Designing a nanobody against a bacterial DNA cytosine methyltransferase

Target sequence: MKAVELYAGAGGMSLGLRRAGFDVIRAYDHMQCAVDIYNRNIGYHAVLADLGDIASIAPEISKLRPDLIVGGPPCQDFSSAGARVEGERANHTKIFAVYVCAAAPEWFLMENVRRAQNSAAWAEARQMLVNAGYGLTQL

Starting nanobody, numbered sequentially along the chain: EVQLVESGGGLVQPGGSLRLSCVGSGRTDDIFVWGWYRQAPGQEPEFLARIAWNGRIYYADSVKGRFTISRDLAKSTVYLQMDYLKPEDTAVYYCNALGARTISYAWGQGTQVTVSS

A model of the two together, with the target as the first chain:
Amino acid sequence: MKAVELYAGAGGMSLGLRRAGFDVIRAYDHMQCAVDIYNRNIGYHAVLADLGDIASIAPEISKLRPDLIVGGPPCQDFSSAGARVEGERANHTKIFAVYVCAAAPEWFLMENVRRAQNSAAWAEARQMLVNAGYGLTQL
Amino acid sequence: EVQLVESGGGLVQPGGSLRLSCVGSGRTDDIFVWGWYRQAPGQEPEFLARIAWNGRIYYADSVKGRFTISRDLAKSTVYLQMDYLKPEDTAVYYCNALGARTISYAWGQGTQVTVSS
């Protein structure tokens, strides 16, 4: 069962997935240090990427035809200096949903769904997933 | 930015068939998912089928085996073949498309399907 991880960091979730019997075939993170640590310790399938570049990255993920997409998009990444950058924070939650819809895996797991439940971005992301026919289980 | 127009609706007898078309115009290169929905009066919208960019298809259980989604990317068109129609299939049918840049769905105006003797 093939998995792709978004916002992978240094690879803690990927280790858990591997122990559960998933084949993590690709991981994405925008921090070079995280990608380097992942590739050193987990496997050489982490890719440095800004996941906001949907037009460039979504076709790649879709061609992998993953059975599972996992990730924890940042739900509170607005800065004090840009206190009104709600759209950027909103975009990453919705961006995760777009990747799921585009690649159409059988399963997805979004970390921190509970913390994001009251945001407009989560409401829109949830609707995107429901509109694509996914059943949702919240923990 | 993307405009969708449904066609092919109409009146049909129970057991009959219809083929709906949904033609996209504008920024159709931005579309990653096409889908079909329906809404009967007084009811919530119902997901029917979707086809993703990579060709993966999902159907709602209520229509699986009777409805078939397909697409023609060169024409920016998605289809819904509906067979063995029942009175319960009476509804306005909508297509939608998820655009990568807008991170939102575009919706068509809908086409009426009526299944009645």

None of these binders was made or assayed, so every structure and binding effect is a prediction.

What does R50->F in CDR2 do to the starting design, our first incumbent?

Result: It is predicted to destabilize the complex greatly, leaving no reliable pose. The binder's R50 lies against the target's A132 and Y134, hydrogen bonding to the backbone of A132 and to Y134. Phenylalanine's ring cannot form these bonds, which probably explains the loss.

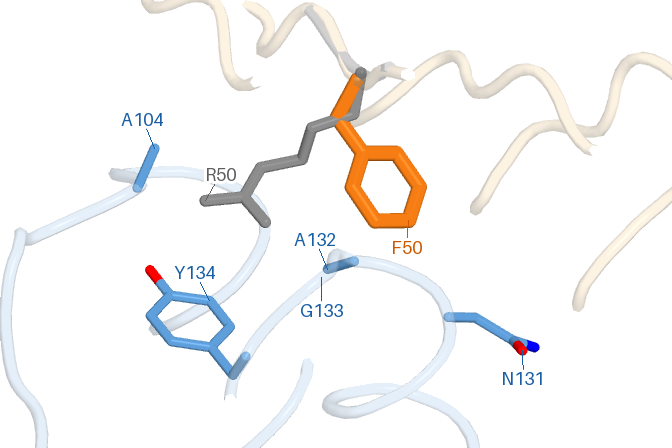
R50->F laid onto the incumbent's pose near target A132 and Y134, with the old side chain gray, the new one orange and target residues blue. Throughout, dashed lines are the polar contacts of just the one model drawn; some don't hold up in repeat predictions, and the text doesn't count them.

How does L98->Y in CDR3 fare?

Result: A large destabilization is predicted, and the binder cannot be placed with confidence. Its L98 rests on the target's helical C101, a largely nonpolar contact that may have no room for a ring tipped with a polar hydroxyl.

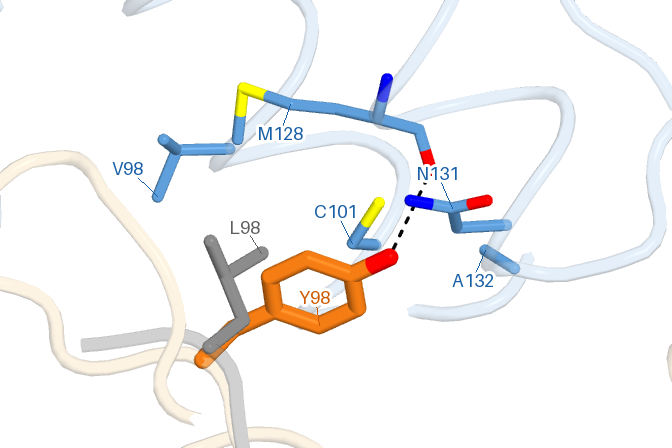
L98->Y near target V98, C101 and M128.

What happens with F32->L + Y105->E, in CDR1 and CDR3?

Result: Predicted stability is about unchanged, so the incumbent stays. The smaller leucine keeps the target's A58 and A102 but loses I54 and V98. Glutamate gives up tyrosine's contact and backbone hydrogen bond with target M128, bonding to N131 instead. The binder's A100 also reaches target A55, so gains may offset losses.

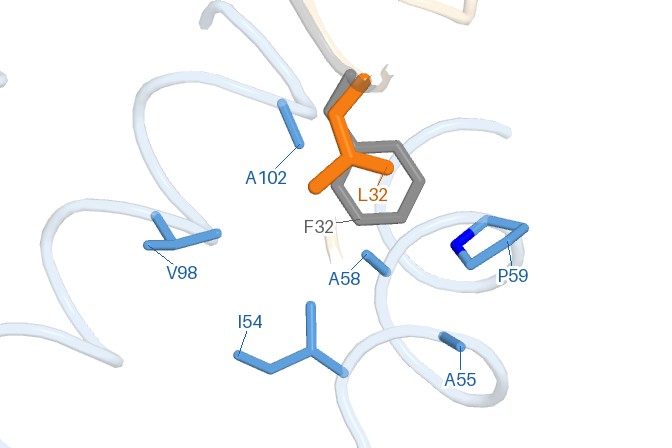
F32->L among target I54, A58, V98 and A102.

What does Y105->W in CDR3 do?

Result: This substitution is predicted to stabilize the complex and is carried forward. Like tyrosine, tryptophan covers the target's M128 and N131 and hydrogen bonds to the M128 backbone, but it also reaches A132. The binder's I103 gains a backbone hydrogen bond with target K94. The broader ring probably covers this helix better while still supplying a donor.

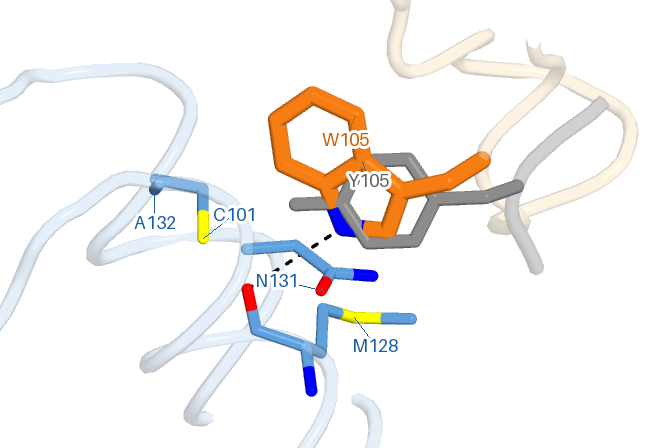
Y105->W beside target M128, N131 and A132.

How does Y58->D + L98->D, in CDR2 and CDR3, compare with the incumbent?

Result: The pair is predicted to destabilize the complex severely, and no dependable pose emerges. The binder's Y58 only grazes target G133, whereas L98 now sits against target C101 and M128. Burying a charge beside those sulfur-containing side chains is a likely cost, though neither substitution is isolated.

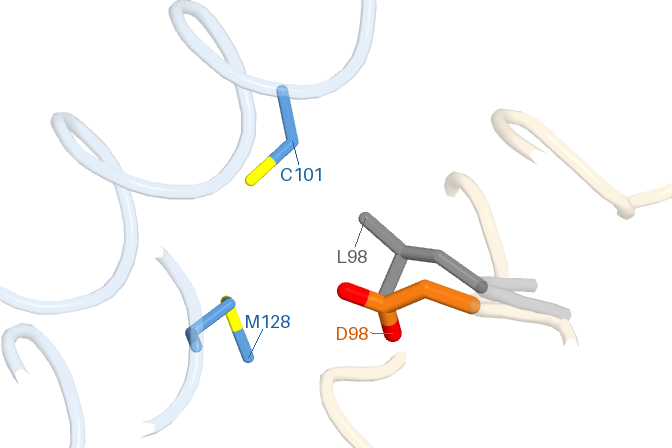
L98->D laid onto the incumbent's pose near target C101 and M128.

What about L98->F alone?

Result: The predicted effect is roughly neutral, and leucine stays. Phenylalanine keeps the target's C101 and M128 and adds V98 and A102. However, the binder's F32 shifts from target I54 and V98 toward P59 and S62, and its V33 leaves C101. The ring seems to gain ground at its neighbors' expense. Since a ring can fit, tyrosine's earlier trouble may lie in its hydroxyl, although that variant also lacked the binder's W105.

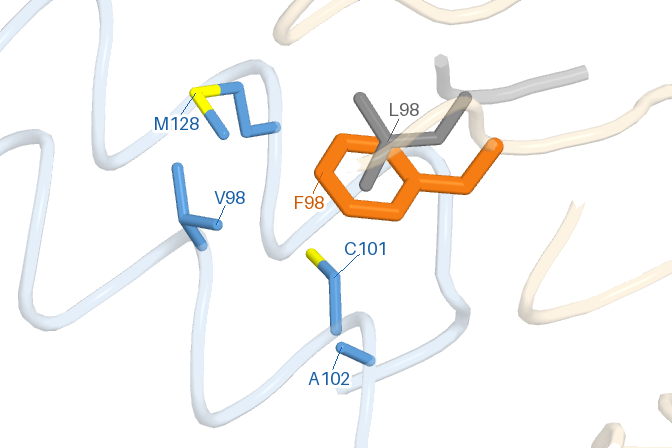
L98->F among target V98, C101, A102 and M128.

What follows from I103->E in CDR3?

Result: The complex is predicted to be about as stable as before, and the incumbent stands. Glutamate retains isoleucine's contacts with target I54 and V98 and the backbone hydrogen bond with K94. It no longer nestles against that lysine, and no salt bridge appears. The position apparently tolerates polarity, perhaps because it is partly exposed.

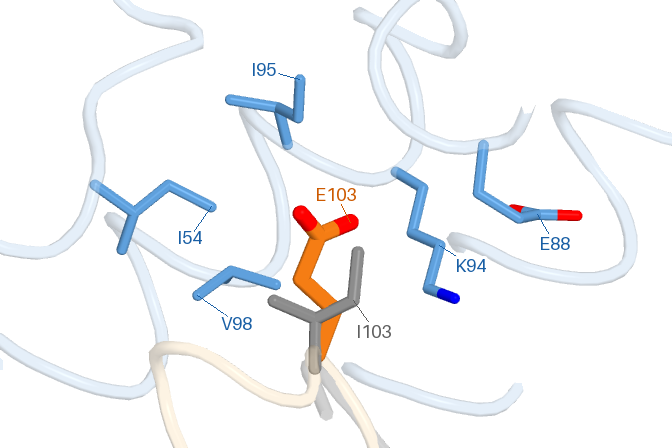
I103->E near target I54, K94 and V98.

How does F32->K + L98->Y + T102->S, across CDR1 and CDR3, fare?

Result: The prediction is a much less stable complex with no trustworthy pose. Lysine puts a charge where the binder's F32 meets the nonpolar target residues I54, A58, V98 and A102. The binder's T102 only skims target E86. L98->Y was damaging alone in the starting design, so it could account for this outcome too.

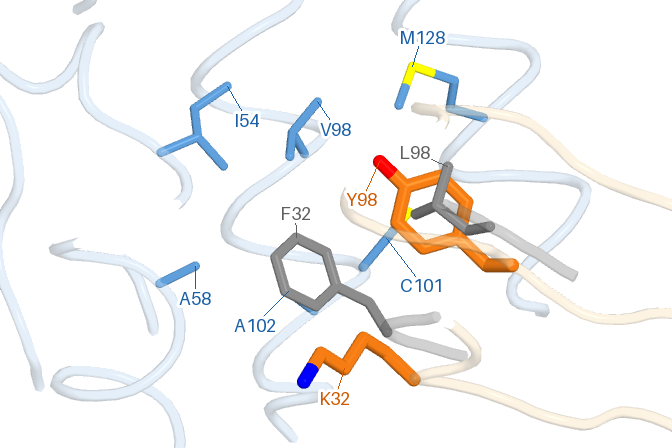
L98->Y and F32->K near target I54, A58, V98 and C101.

What does I103->F + W105->N in CDR3 do?

Result: Together they are predicted to destabilize the complex sharply, leaving its arrangement uncertain. Asparagine is too small to reproduce tryptophan's coverage of target M128, N131 and A132. A rigid phenylalanine may also crowd the target's I54, K94 and V98, where isoleucine sits. Either could be responsible.

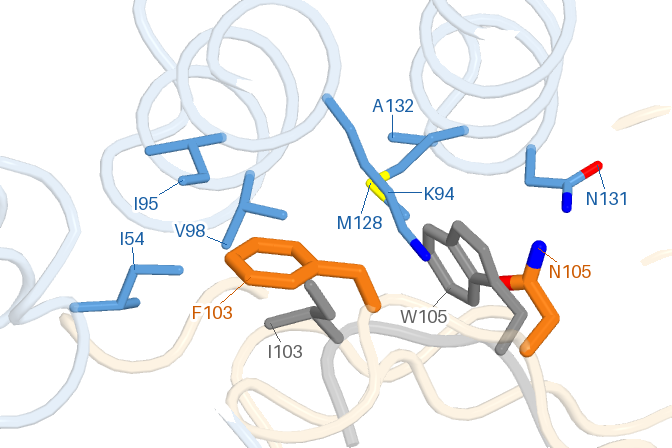
I103->F and W105->N laid onto the incumbent's pose near target I54, K94, M128 and N131.

What happens with N96->H + W105->E in CDR3?

Result: Strong destabilization is predicted, with no credible pose. The binder's N96 just brushes target N131, and W105 covers that same helix. Glutamate at 105 was tolerated alongside F32->L, so the cost may come from losing tryptophan's advantage, from the histidine, or from their combination.

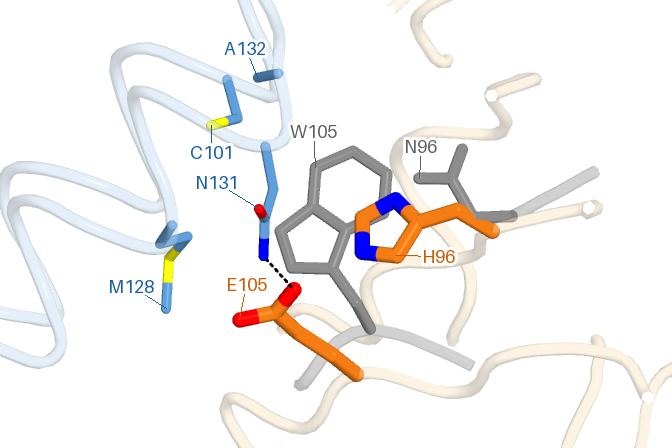
W105->E and N96->H near target M128, N131 and A132.

How does V33->T + L98->N + I103->V, in CDR1 and CDR3, compare?

Result: This variant is predicted to destabilize the complex greatly. Threonine scarcely meets target C101, on which V33 rests. Asparagine loses leucine's contact with C101 and only grazes M128. Valine keeps target K94 and V98 but loses I54 and the backbone hydrogen bond. The binder's W107 reaches target N131, but the combined loss of nonpolar contact probably outweighs that.

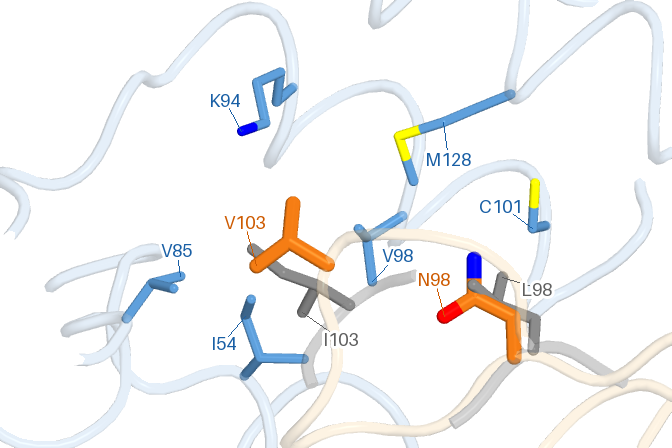
I103->V and L98->N near target I54, V98, C101 and M128.

What about F32->T + W105->F, in CDR1 and CDR3?

Result: The pair is predicted to destabilize the complex. Threonine retains only target A102, losing I54, A58 and V98. Phenylalanine still covers target M128 and N131, but misses A132 and has no side-chain donor for the M128 backbone. The binder's I103 also loses its bond with target K94. Both smaller side chains plausibly contribute.

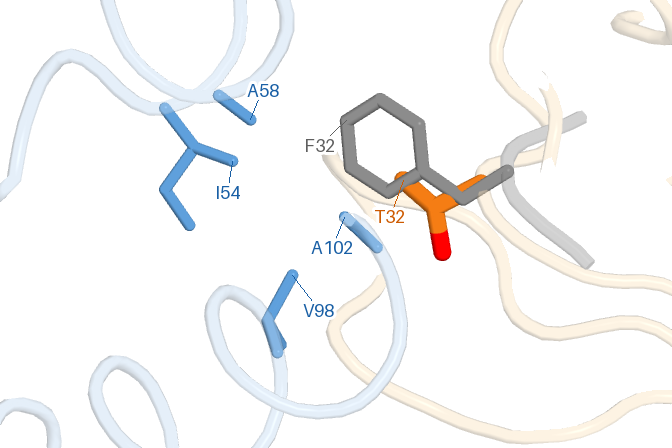
F32->T among target I54, A58, V98 and A102.

What follows from N54->K + R56->V + T102->I, in CDR2 and CDR3?

Result: Predicted stability falls steeply, and no pose is well supported. The binder's R56 hydrogen bonds to the backbones of target R65, P66, A103 and A104 and forms a salt bridge with D67, none of which valine's side chain can do. Lysine replaces N54, which bonds to the target's S62 and A103 backbones, and brings positive charge near target R65. Position 102 has little contact to lose. The CDR2 changes are the likelier causes, but neither is isolated.

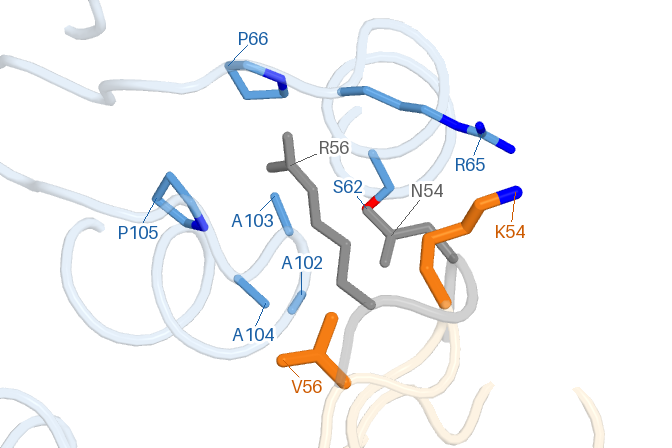
R56->V and N54->K near target S62, R65, P66 and A104.

What does N54->D + T102->G, in CDR2 and CDR3, do?

Result: It is predicted to destabilize the complex heavily, with the binder's placement unresolved. Aspartate matches asparagine's size but lacks its donor, and may hold a negative charge too close to the backbone carbonyls of target S62 and A103. Glycine could also loosen CDR3, so the cause remains open.

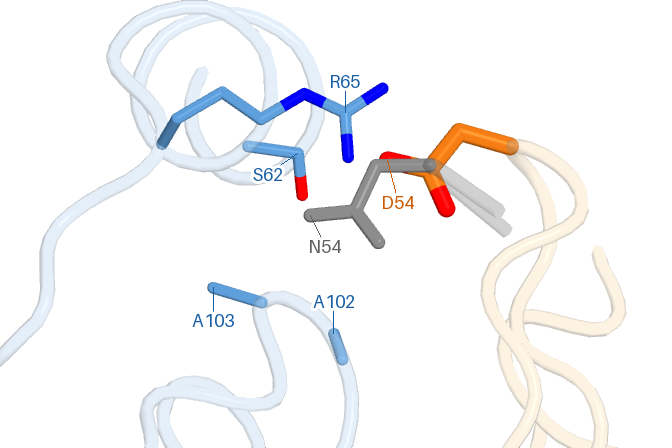
N54->D near target S62, R65 and A103.

How does N54->E + Y58->H in CDR2 fare?

Result: The pair is predicted to stabilize the complex, and both substitutions enter the incumbent. Glutamate gives up asparagine's hydrogen bonds and lies along target S62 and K63, while histidine makes no lasting target contact. The binder's W53 gains a backbone-to-backbone hydrogen bond with target A102, but its Y37 loses a bond to N131 and its R50 leaves Y134. Glutamate's longer reach may carry its charge clear of the target's carbonyls and toward positive residues. Still, the contacts do not clearly explain the gain, and neither substitution can claim it alone.

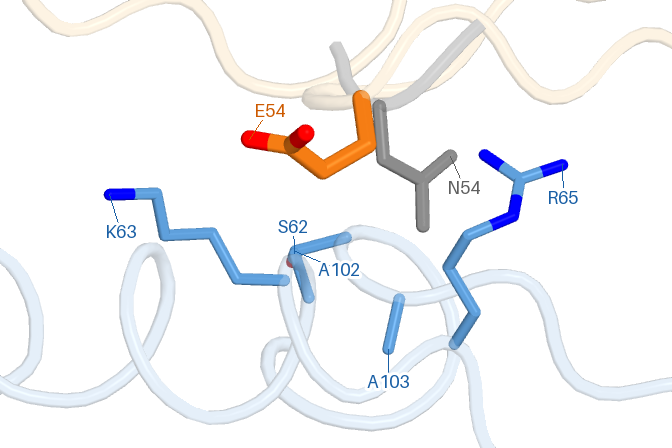
N54->E near target S62, K63 and R65.

What happens with N96->L + A100->G + I103->T in CDR3?

Result: These substitutions are predicted to stabilize the complex, and all are carried forward. Leucine settles against target N131, which asparagine only brushed. Glycine skims target I54, as alanine did, and also V98. Threonine keeps target K94 and V98 but drops I54 and M128. The binder's R56 regains hydrogen bonds to the target's R65 and A104 backbones, while its F32 leaves V98. A closer fit at N131 or a reseated CDR3 may help, but the credit is shared.

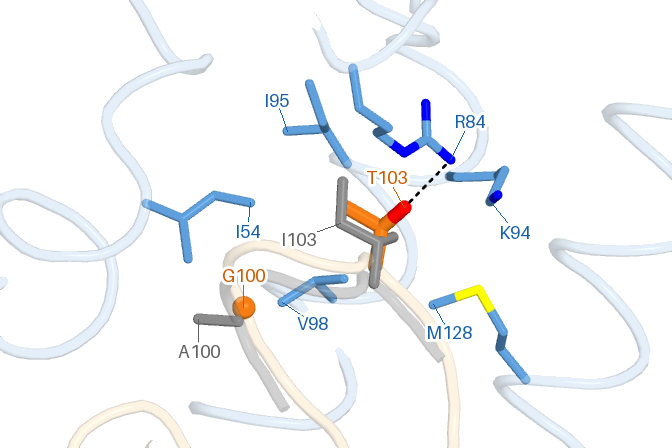
I103->T and A100->G near target I54, K94 and V98.

How does F32->S + A52->F + R56->P, in CDR1 and CDR2, compare?

Result: A major destabilization is predicted, and the binder adopts a different pose. Serine loses phenylalanine's contacts with target I54, A58, P59 and A102, and proline cannot supply arginine's hydrogen bonds. The new ring at 52 may not fit where alanine skimmed target C101, A102 and A104. In the new pose it meets target F22 and W107, the latter also touched by proline, which apparently does not compensate.

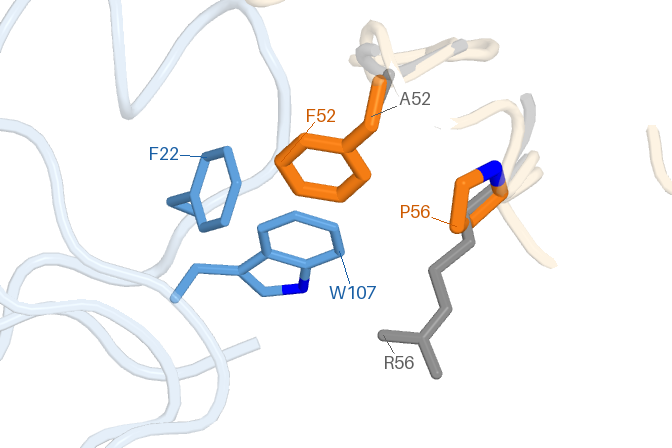
R56->P and A52->F near target F22 and W107, with the old binder laid onto the new pose.

What does W53->F + L98->I, in CDR2 and CDR3, do?

Result: This variant is predicted to destabilize the complex. Phenylalanine keeps tryptophan's contacts with target P59 and S62 and the backbone bond with A102, against which it now also rests. Isoleucine moves from target C101 to M128, N131 and A132. The binder's R56 loses its bonds to target R65 and A104. Those lost bonds and the departure from C101 may outweigh the new contacts, though the substitutions cannot be separated.

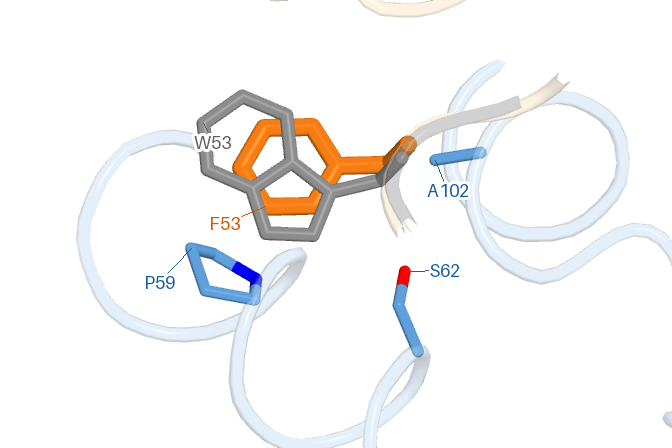
W53->F beside target P59, S62 and A102.

The best design overall carries N54->E + Y58->H + N96->L + A100->G + I103->T + Y105->W. It has a confidently modelled interface and is predicted to form a far more stable complex than the starting nanobody.

Final sequence: EVQLVESGGGLVQPGGSLRLSCVGSGRTDDIFVWGWYRQAPGQEPEFLARIAWEGRIHYADSVKGRFTISRDLAKSTVYLQMDYLKPEDTAVYYCLALGGRTTSWAWGQGTQVTVSS

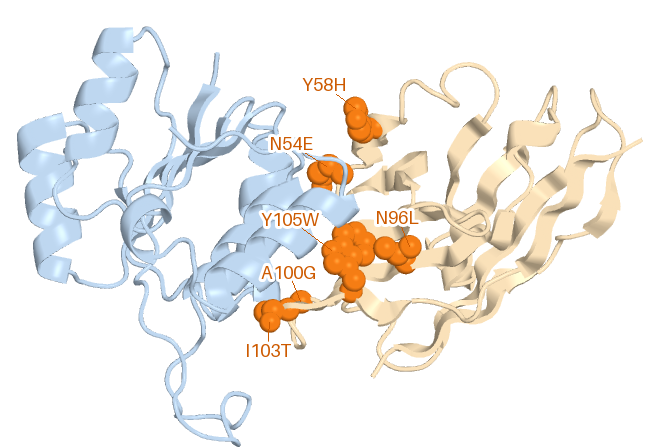
The final complex, with the target pale blue, the binder pale orange and side chains that differ from the start as orange spheres.

For this target, the predictions favor nonpolar side chains on its helices and hydrogen bond donors at its exposed backbone. Binder position 32 suits a sizable hydrophobe against target I54, A58 and A102. Binder V33 and L98 cover target C101, with phenylalanine tolerated at 98, and binder W53 covers target P59 and S62. Around target M128, N131 and A132, tryptophan at binder position 105 is the only isolated predicted gain, supported by L96 and the framework's Y37 and F47.

The predictions also favor keeping the binder's R50 for the target's A132 backbone and its R56 for the backbone at R65, P66, A103 and A104. Binder position 103 accepts polar side chains, and glutamate at 54 is favored together with H58. They argue against phenylalanine at 50 and tyrosine at 98. Less certainly, since these came in combinations, they discourage polar or charged residues at 32 and 98, lysine or aspartate at 54, a bulky ring at 52, and replacing R56.